# Tuning a minibinder against a ykrK family protein

The target is a BS ykrK family protein from Ligilactobacillus equi, possibly just one domain of it.

Target sequence: MEREILPAYTEIPDVGLYLEQTSNYLNRYLEPLDIKVTNSMLSNYVKKHIITSPEKKQYSRQQICYLFFITLTKSVMSLDELKLAVAMQQSSYETEVAYNYFRAELKKVVDHVFEGTNLPPLDCQKAHPNKIFLRNTILATVYQVYIKRYLHEANLLTETN

Starting binder: DRIDLDELIDVQDDFSAEYQYAILLARRNGDRDFAREVRRYRRRFFRDARRLARSGYTDHRAFRRMRRTLRELRDATRDYRRR

Computed backbone of the complex, before any changes:
């Protein structure tokens, strides 16, 4: 079995990470998806009120969970839309449940797009709208990652010839 | 016995949908008392959700209280609509 893309909720540190520690932690898991997080990006999410300010300049496990969602999906939503999506998740779900569901869905979609595995459809007539929203958001994100990776590799082949 | 992730997300989806319906109904009618009642249900629901989380999702009594809170909100909203 291939390992998960993101850490399990219980594996995420809750000792409080400073800004650079947080970006380094996020990048450990996001770099394989060709996503890079900078300190400036994280500061901007706080400045724009997409997440709350870290207490004593330290990011909590819950904030890190939301930062995984934000940094993965920011390419398919505006900052204002990200703020709405985060607010909806905060109002609707306990954080660990929402995060672990997101983590499992991300793995399924990544495996589908990159390895060709089966992606069981959601029943649009019976599934909660939030699950449909999440699945479509992850699909859009992962397809964009695929496209960028494909074109980057195509460019390298052109340059070496 | 650890409660399954699908059951956990489903009860929170159901509660969120009912909460959003009830709070919009209260706001549309300008009914601050009902809105306050609806928000009390939400606070109770997520207090139990946090208790369930702290137990490692094994506190079945907290989970049953969450489902009861959902039923109570549904009943309160239905009764409000009939007035």
């Amino acid at each position: 079995m291939e390992r998960e893309i993101l850490p399990a909720y219980t594996e995420i540190p809750d000792v409080g990470l400073y800004l650079e520690q947080t970006s380094n932690y996020l990048n450990r898991y996001l770099e394989p998806l060709d996503i890079k997080v900078t300190n400036s990006m994280l500061s901007n999410y706080v400045k724009k009120h997409i997440i709350t300010s870290p207490e004593k300049k330290q990011y909590s496990r819950q904030q890190i969970c939301y930062l995984f969602f934000i940094t993965l999906t920011k390419s398919v939503m505006s900052l204002d839309e990200l703020k709405l999506a985060v607010a909806m998740q905060q109002s609707s779900y306990e954080t660990e449940v929402a995060y672990n569901y997101f983590r499992a869905e991300l793995k399924k979609v990544v495996d589908h797009v990159f390895e060709g595995t089966n992606l069981p459809p959601l029943d649009c007539q019976k599934a909660h709208p939030n699950k449909i929203f999440l699945r479509n958001t992850i699909l859009a994100t992962v397809y964009q990652v695929y496209i960028k990776r494909y074109l980057h590799e195509a460019n390298l082949l052109t340059e070496t010839n | 016995d650890r409660i399954d992730l699908d059951e956990l997300i489903d009860v929170q989806d159901d509660f969120s949908a009912e909460y959003q319906y009830a709070i919009l109904l209260a706001r549309r009618n300008g009914d601050r008392d009902f809105a306050r009642e609806v928000r009390r249900y939400r606070r109770r629901f997520f207090r139990d959700a946090r208790r369930l989380a702290r137990s490692g999702y094994t506190d079945h009594r907290a989970f049953r209280r969450m489902r009861r809170t959902l039923r109570e909100l549904r009943d309160a909203t239905r009764d409000y609509r009939r007035r």

The 83-residue binder sits on the target using two helices. On helix 1, Leu5, Leu8 and Ile9 cover a patch around the target's Val97 and Tyr101, while Gln12 and Asp13 meet the target's loop residue Tyr93. Helix 2 rests Phe46 against the target's Ser92 and Tyr93, and the binder's loop residue Tyr57 reaches the target's Glu94.

All structures here are models, and every binding effect is predicted from them, not measured. Each step mutates the running best and is compared with it. Residues numbered above 83 always belong to the target.

## The face against Tyr93 and Val97

Problem 1: Do Leu8Tyr and Gln20Ile make a better or a worse binder?

Solution: A far worse one, by prediction. On helix 1, Leu8 lies against the target's Val97, while Gln20 only grazes Ser92. The variant has no reliable placement, so its contacts are unknown. Tyrosine may be too bulky beside Val97, but either mutation could be responsible.

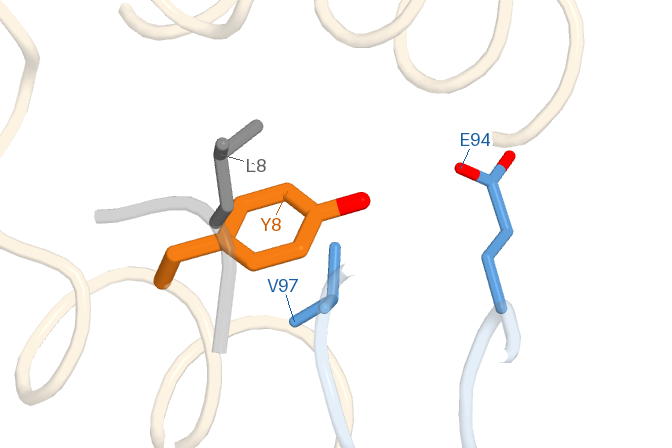
Leu8Tyr near the target's Glu94 and Val97, with the old side chain gray, the new one orange and target residues blue. In every panel, a dashed line is a polar contact in that particular model; some don't hold up in repeat predictions, and the text doesn't count them.

Problem 2: With Asp6Glu and Phe46Ala, is binding tightened or loosened?

Solution: Greatly loosened, the model suggests, and no convincing complex forms. Asp6 on helix 1 merely brushes the target's Tyr101, and glutamate keeps its charge. Stripping away the ring that covers Ser92 and Tyr93 seems the likelier cause.

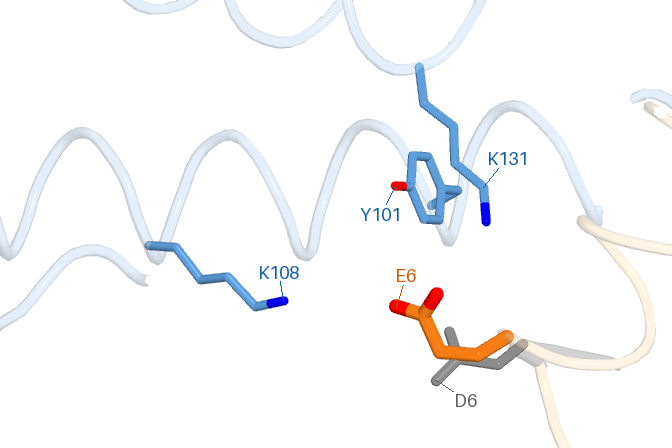
Asp6Glu with the target's Tyr101, Lys108 and Lys131.

Problem 3: Is binding impaired by Leu8Tyr with Phe46Trp?

Solution: Yes, severely, in the prediction. Both mutations enlarge side chains that already touch the target, so crowding is plausible. With no dependable pose, and Leu8Tyr present again, tryptophan's own effect stays unclear.

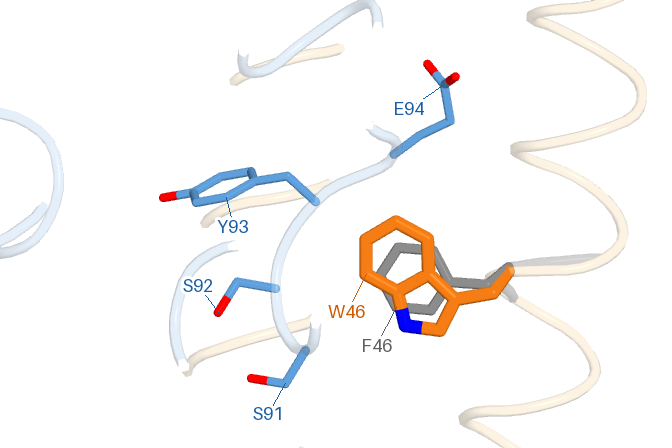
Phe46Trp laid onto the earlier design's pose, beside the target's Ser91, Ser92, Tyr93 and Glu94.

Problem 4: How do Asp4Ser and Asp13Ser rate: better, worse or equivalent?

Solution: Far better, as computed, and both enter the running best. Loop position 4 makes no lasting target contact with either side chain. Ser13, like the aspartate before it, hydrogen-bonds to Tyr93 and nestles against Tyr93 and His128, so the contacts don't explain the gain. A small, neutral side chain may be easier to bury here, or shedding negative charge may help near the target's acidic residues.

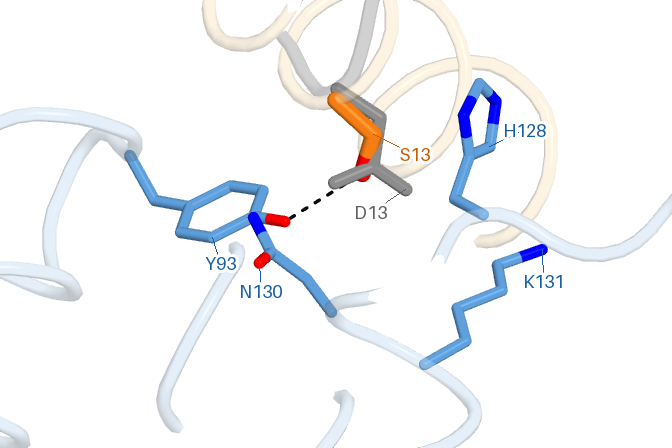
Asp13Ser among the target's Tyr93, His128, Asn130 and Lys131.

Problem 5: Would Gln12Asn and Ser13Leu give a better or a worse binder?

Solution: A much worse predicted binder. The shorter Asn12 still touches Tyr93 but loses Val97 and the hydrogen bond to Glu94's backbone. Leu13, with no polar group, gives up Tyr93 and lies against His128, Asn130 and Lys131. The binder's Leu5 also leaves Val97, and a new salt bridge from Asp6 to Lys131 apparently cannot compensate.

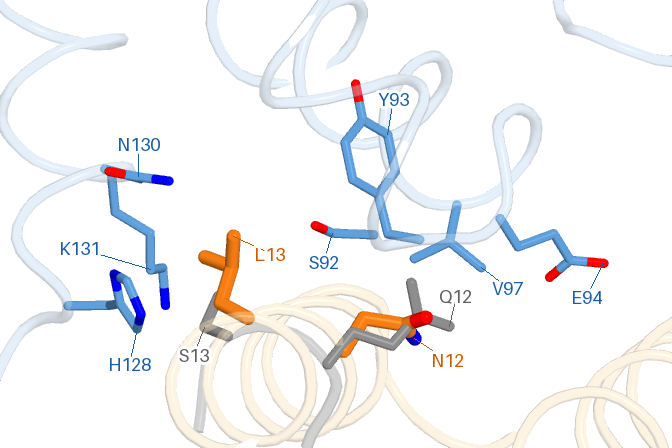
Ser13Leu and Gln12Asn, with target residues including Tyr93, Glu94, Val97 and His128.

Problem 6: Do Gln12Leu and Gln20Met tighten or loosen binding?

Solution: They loosen it sharply, by the look of the model, which finds no trustworthy pose. Leucine cannot make Gln12's side-chain hydrogen bond to the Glu94 backbone. Gln20 only skims Ser91, so position 12 is the stronger suspect.

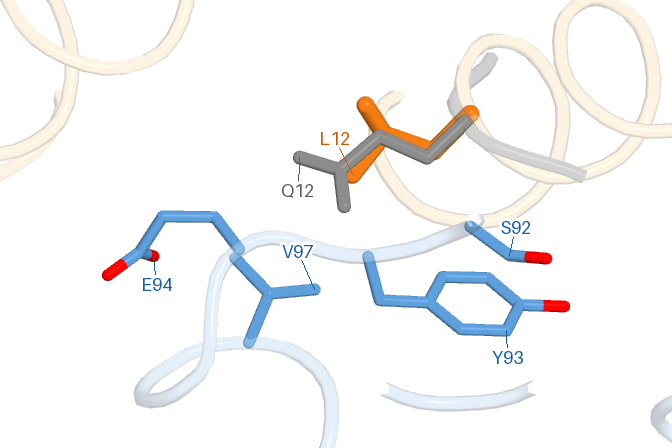
Gln12Leu placed on the earlier design's pose, near the target's Ser92, Tyr93, Glu94 and Val97.

Problem 7: Does Ser13Asn impair binding?

Solution: Yes, predicted binding weakens. Asn13 keeps serine's contacts and adds a hydrogen bond from its backbone to His128. As in step 5, though, Leu5 slips off Val97 while Asp6 pairs with Lys131. A side chain larger than serine may nudge helix 1 out of its preferred seat.

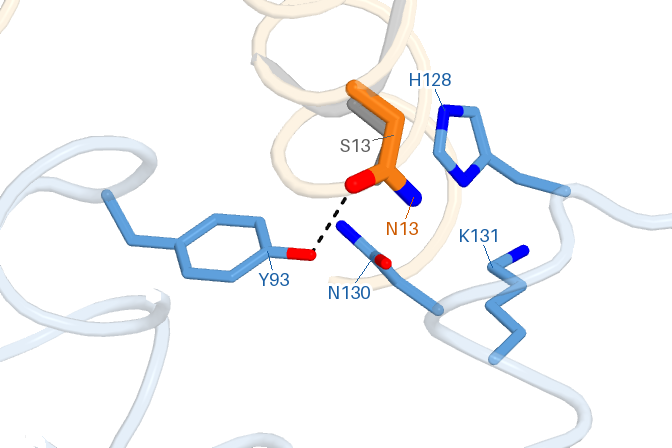
Ser13Asn beside the target's Tyr93, His128, Asn130 and Lys131.

## Helix 2 and the Ser92 edge

Problem 8: Is Leu52Val better, worse or equivalent?

Solution: Better, by prediction, and it joins the running best. Neither side chain at this helix 2 position steadily touches the target, so the effect is presumably indirect, perhaps through how the binder packs. Phe46 gains contact with Glu94, Asp6 forms a salt bridge with Lys131, and Ser16's hydrogen bond shifts to the backbone of Ser92. Meanwhile, Tyr57 loses its hydrogen bonds to Glu94 and Glu96.

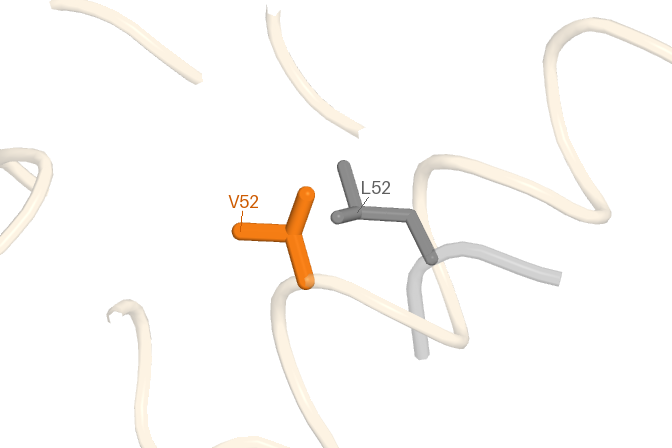
Leu52Val, with no target residue close enough to be drawn.

Problem 9: Do Phe46Tyr and Ala49Asp leave us a better or a worse binder?

Solution: A far worse one in the model, with no credible bound arrangement. Both helix 2 positions touch the target's Glu94 in the running best. Aspartate would bring like charges together, and tyrosine's hydroxyl may not fit against the Ser92 to Glu94 stretch.

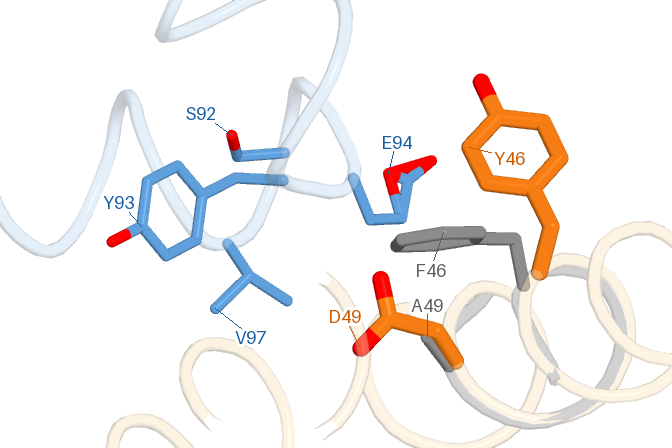
Phe46Tyr and Ala49Asp overlaid on the earlier design's pose, with the target's Ser92, Tyr93, Glu94 and Val97.

Problem 10: With Leu8Ala and Gln20Arg, does binding tighten or loosen?

Solution: It is predicted to loosen. The long Arg20 hydrogen-bonds to Ser92, which glutamine only grazed, but little Ala8 hardly reaches Val97. Tyr57 moves onto Val97, and Ala49 leaves Glu94. Losing leucine's hydrophobic contact probably outweighs the new bond.

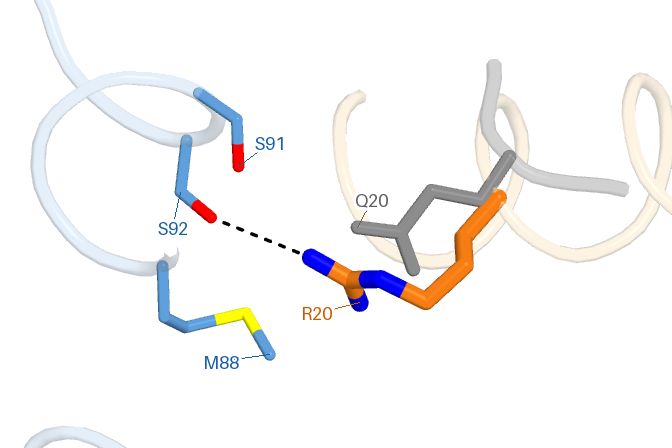
Gln20Arg near the target's Met88, Ser91 and Ser92.

Problem 11: Is binding impaired by Ala17Asp with Gln20Arg?

Solution: Not at all; predicted binding is enhanced, and both are carried forward. Ala17 on helix 1 has no steady partner, whereas Asp17 rests on His128 and hydrogen-bonds to it, a natural pairing of carboxylate and histidine. Arg20 again bonds to Ser92, now with Leu8 intact, and Ser13 gains packing against Tyr93. Neither mutation is tested alone, so the credit belongs to the pair.

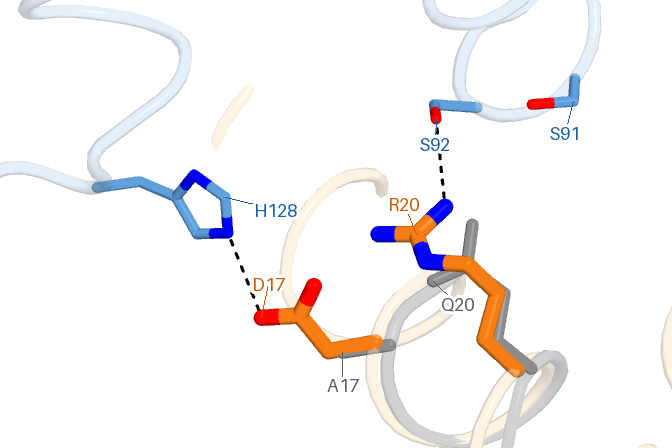
Gln20Arg and Ala17Asp with the target's Ser91, Ser92 and His128.

## Around Glu94, Glu96 and Lys131

Problem 12: Does Ala49Met come out better, worse or equivalent?

Solution: About equivalent, as computed, so Ala49 stays. Methionine keeps the Glu94 contact and extends to Val97, and Tyr57 regains a hydrogen bond to Glu96. However, Arg50 leaves Glu94 and Ala53 leaves Glu96, so gains and losses may cancel.

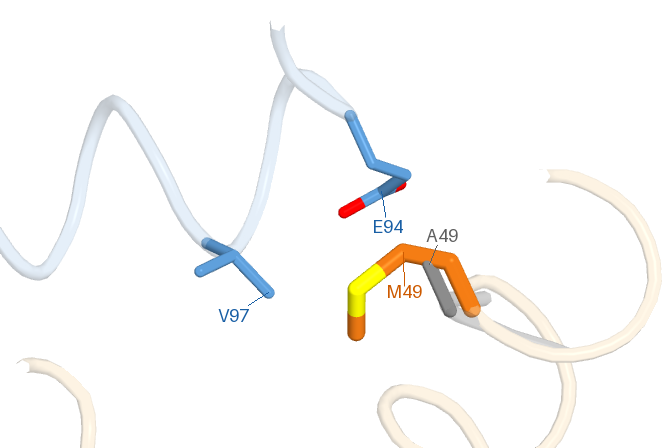
Ala49Met beside the target's Glu94 and Val97.

Problem 13: Would Asp10Glu and Ala53Met make a better or a worse binder?

Solution: A worse one, the prediction says. Glu10 on helix 1 keeps the salt bridge to Lys131 and also leans on it. Met53 on helix 2 spreads from Glu96 to Glu94 and Val97. Other gains include a salt bridge from Arg50 to Glu94, but Ala49 loses Glu94 and Tyr57 trades Asn100 for Glu96. The contacts offer no clear explanation.

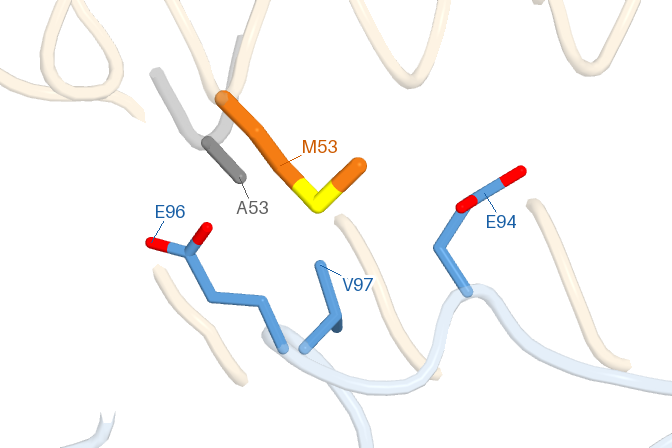
Ala53Met against the target's Glu94, Glu96 and Val97.

Problem 14: Is binding tightened or loosened by Asp10Trp and Tyr57Lys?

Solution: Loosened a great deal, judging by the model. Uncharged Trp10 forfeits the Lys131 salt bridge and only brushes Lys126. Lys57 drops tyrosine's hydrogen bond to Asn100 and finds no stable partner. Leu5 returns to Val97, but that seems too little to offset the lost polar anchors.

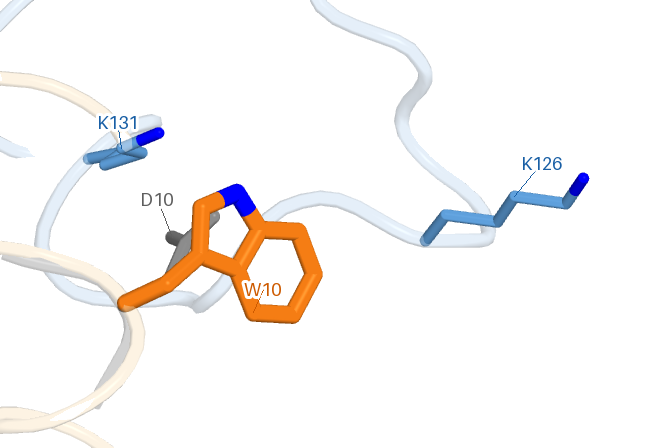
Asp10Trp with the target's Lys126 and Lys131.

Problem 15: Does Gln12Val impair binding?

Solution: Yes, predicted binding is badly impaired. Valine still touches Tyr93 but cannot hydrogen-bond to Glu94's backbone. Leu5, Ser13 and Phe46 lose packing on Asn100, Tyr93 and Ser92 respectively, and Asp6 ends up near the like-charged Glu105. Together with the asparagine and leucine variants, this suggests position 12 needs both glutamine's reach and its amide.

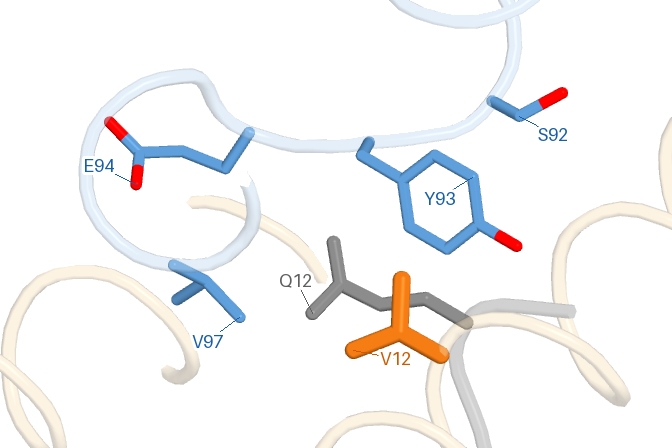
Gln12Val near the target's Ser92, Tyr93, Glu94 and Val97.

Problem 16: How does Phe46His compare: better, worse or equivalent?

Solution: Worse, by prediction. Phenylalanine covers Ser92, Tyr93 and Glu94, while the smaller, more polar histidine only skims Ser91 and Glu94. Neighboring contacts shift too, with Ser13 losing packing on Tyr93 and Ala53 on Glu96. This stretch appears to suit a nonpolar ring of phenylalanine's size.

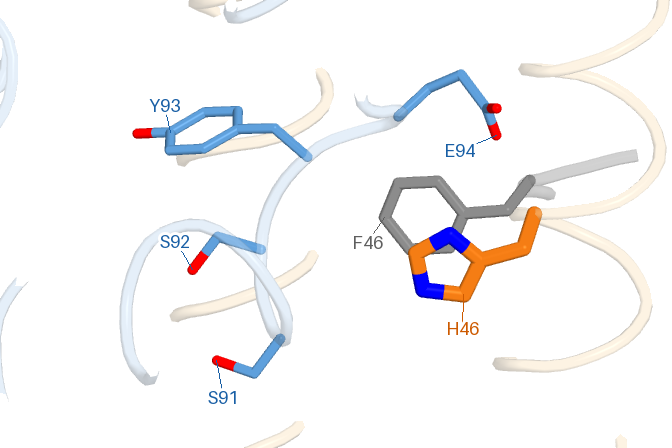
Phe46His beside the target's Ser91, Ser92, Tyr93 and Glu94.

Problem 17: Do Ala49Met and Arg50Leu yield a better or a worse binder?

Solution: A worse predicted binder. Met49 again reaches Val97 and Ala53 again leaves Glu96, while Leu50 touches Glu94 as arginine does. Since Ala49Met alone is about neutral, Arg50Leu is the likely cause, perhaps because it removes a positive charge beside the acidic Glu94.

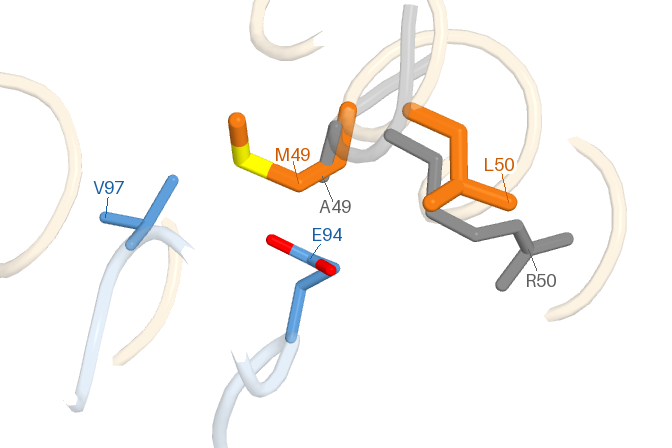
Ala49Met and Arg50Leu with the target's Glu94 and Val97.

## What this target wants

The overall best is the design from step 11, carrying Asp4Ser, Asp13Ser, Ala17Asp, Gln20Arg and Leu52Val. It is predicted to bind far better than the start, with a confidently modelled interface.

Final binder: DRISLDELIDVQSDFSDEYRYAILLARRNGDRDFAREVRRYRRRFFRDARRVARSGYTDHRAFRRMRRTLRELRDATRDYRRR

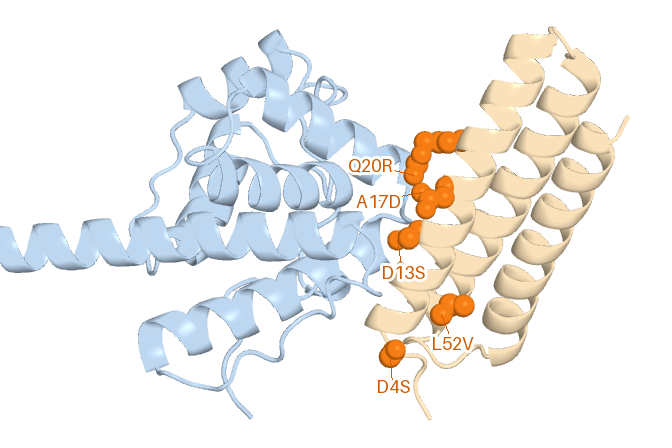
The whole final complex, target pale blue and binder pale orange, with side chains that differ from the start as orange spheres.

The predictions favor a binder built around the target's Ser92, Tyr93 and Glu94. Single mutations support glutamine at binder position 12 to reach the Glu94 backbone, a small polar serine at 13 against Tyr93, and phenylalanine at 46 to cover that stretch. Valine is preferred to leucine at 52, away from the contact surface.

Around that center, the favored design keeps aliphatic Leu5, Leu8 and Ile9 on the target's Val97 and Tyr101 patch. Asp6 and Asp10 pair with Lys131, Asp17 bonds to His128, Arg20 to Ser92 and Tyr57 to Asn100, and Arg50 sits beside Glu94. The evidence for these is less direct, since none is changed alone.

The predictions argue against shortening Gln12, enlarging Ser13 or replacing Phe46. More tentatively, they discourage resizing Leu8, giving up the charge at 10 or 50, and putting an acid at 49. Extra contacts are not enough in themselves: methionine at 49 or 53 touches more of the target with no predicted gain in the designs tried.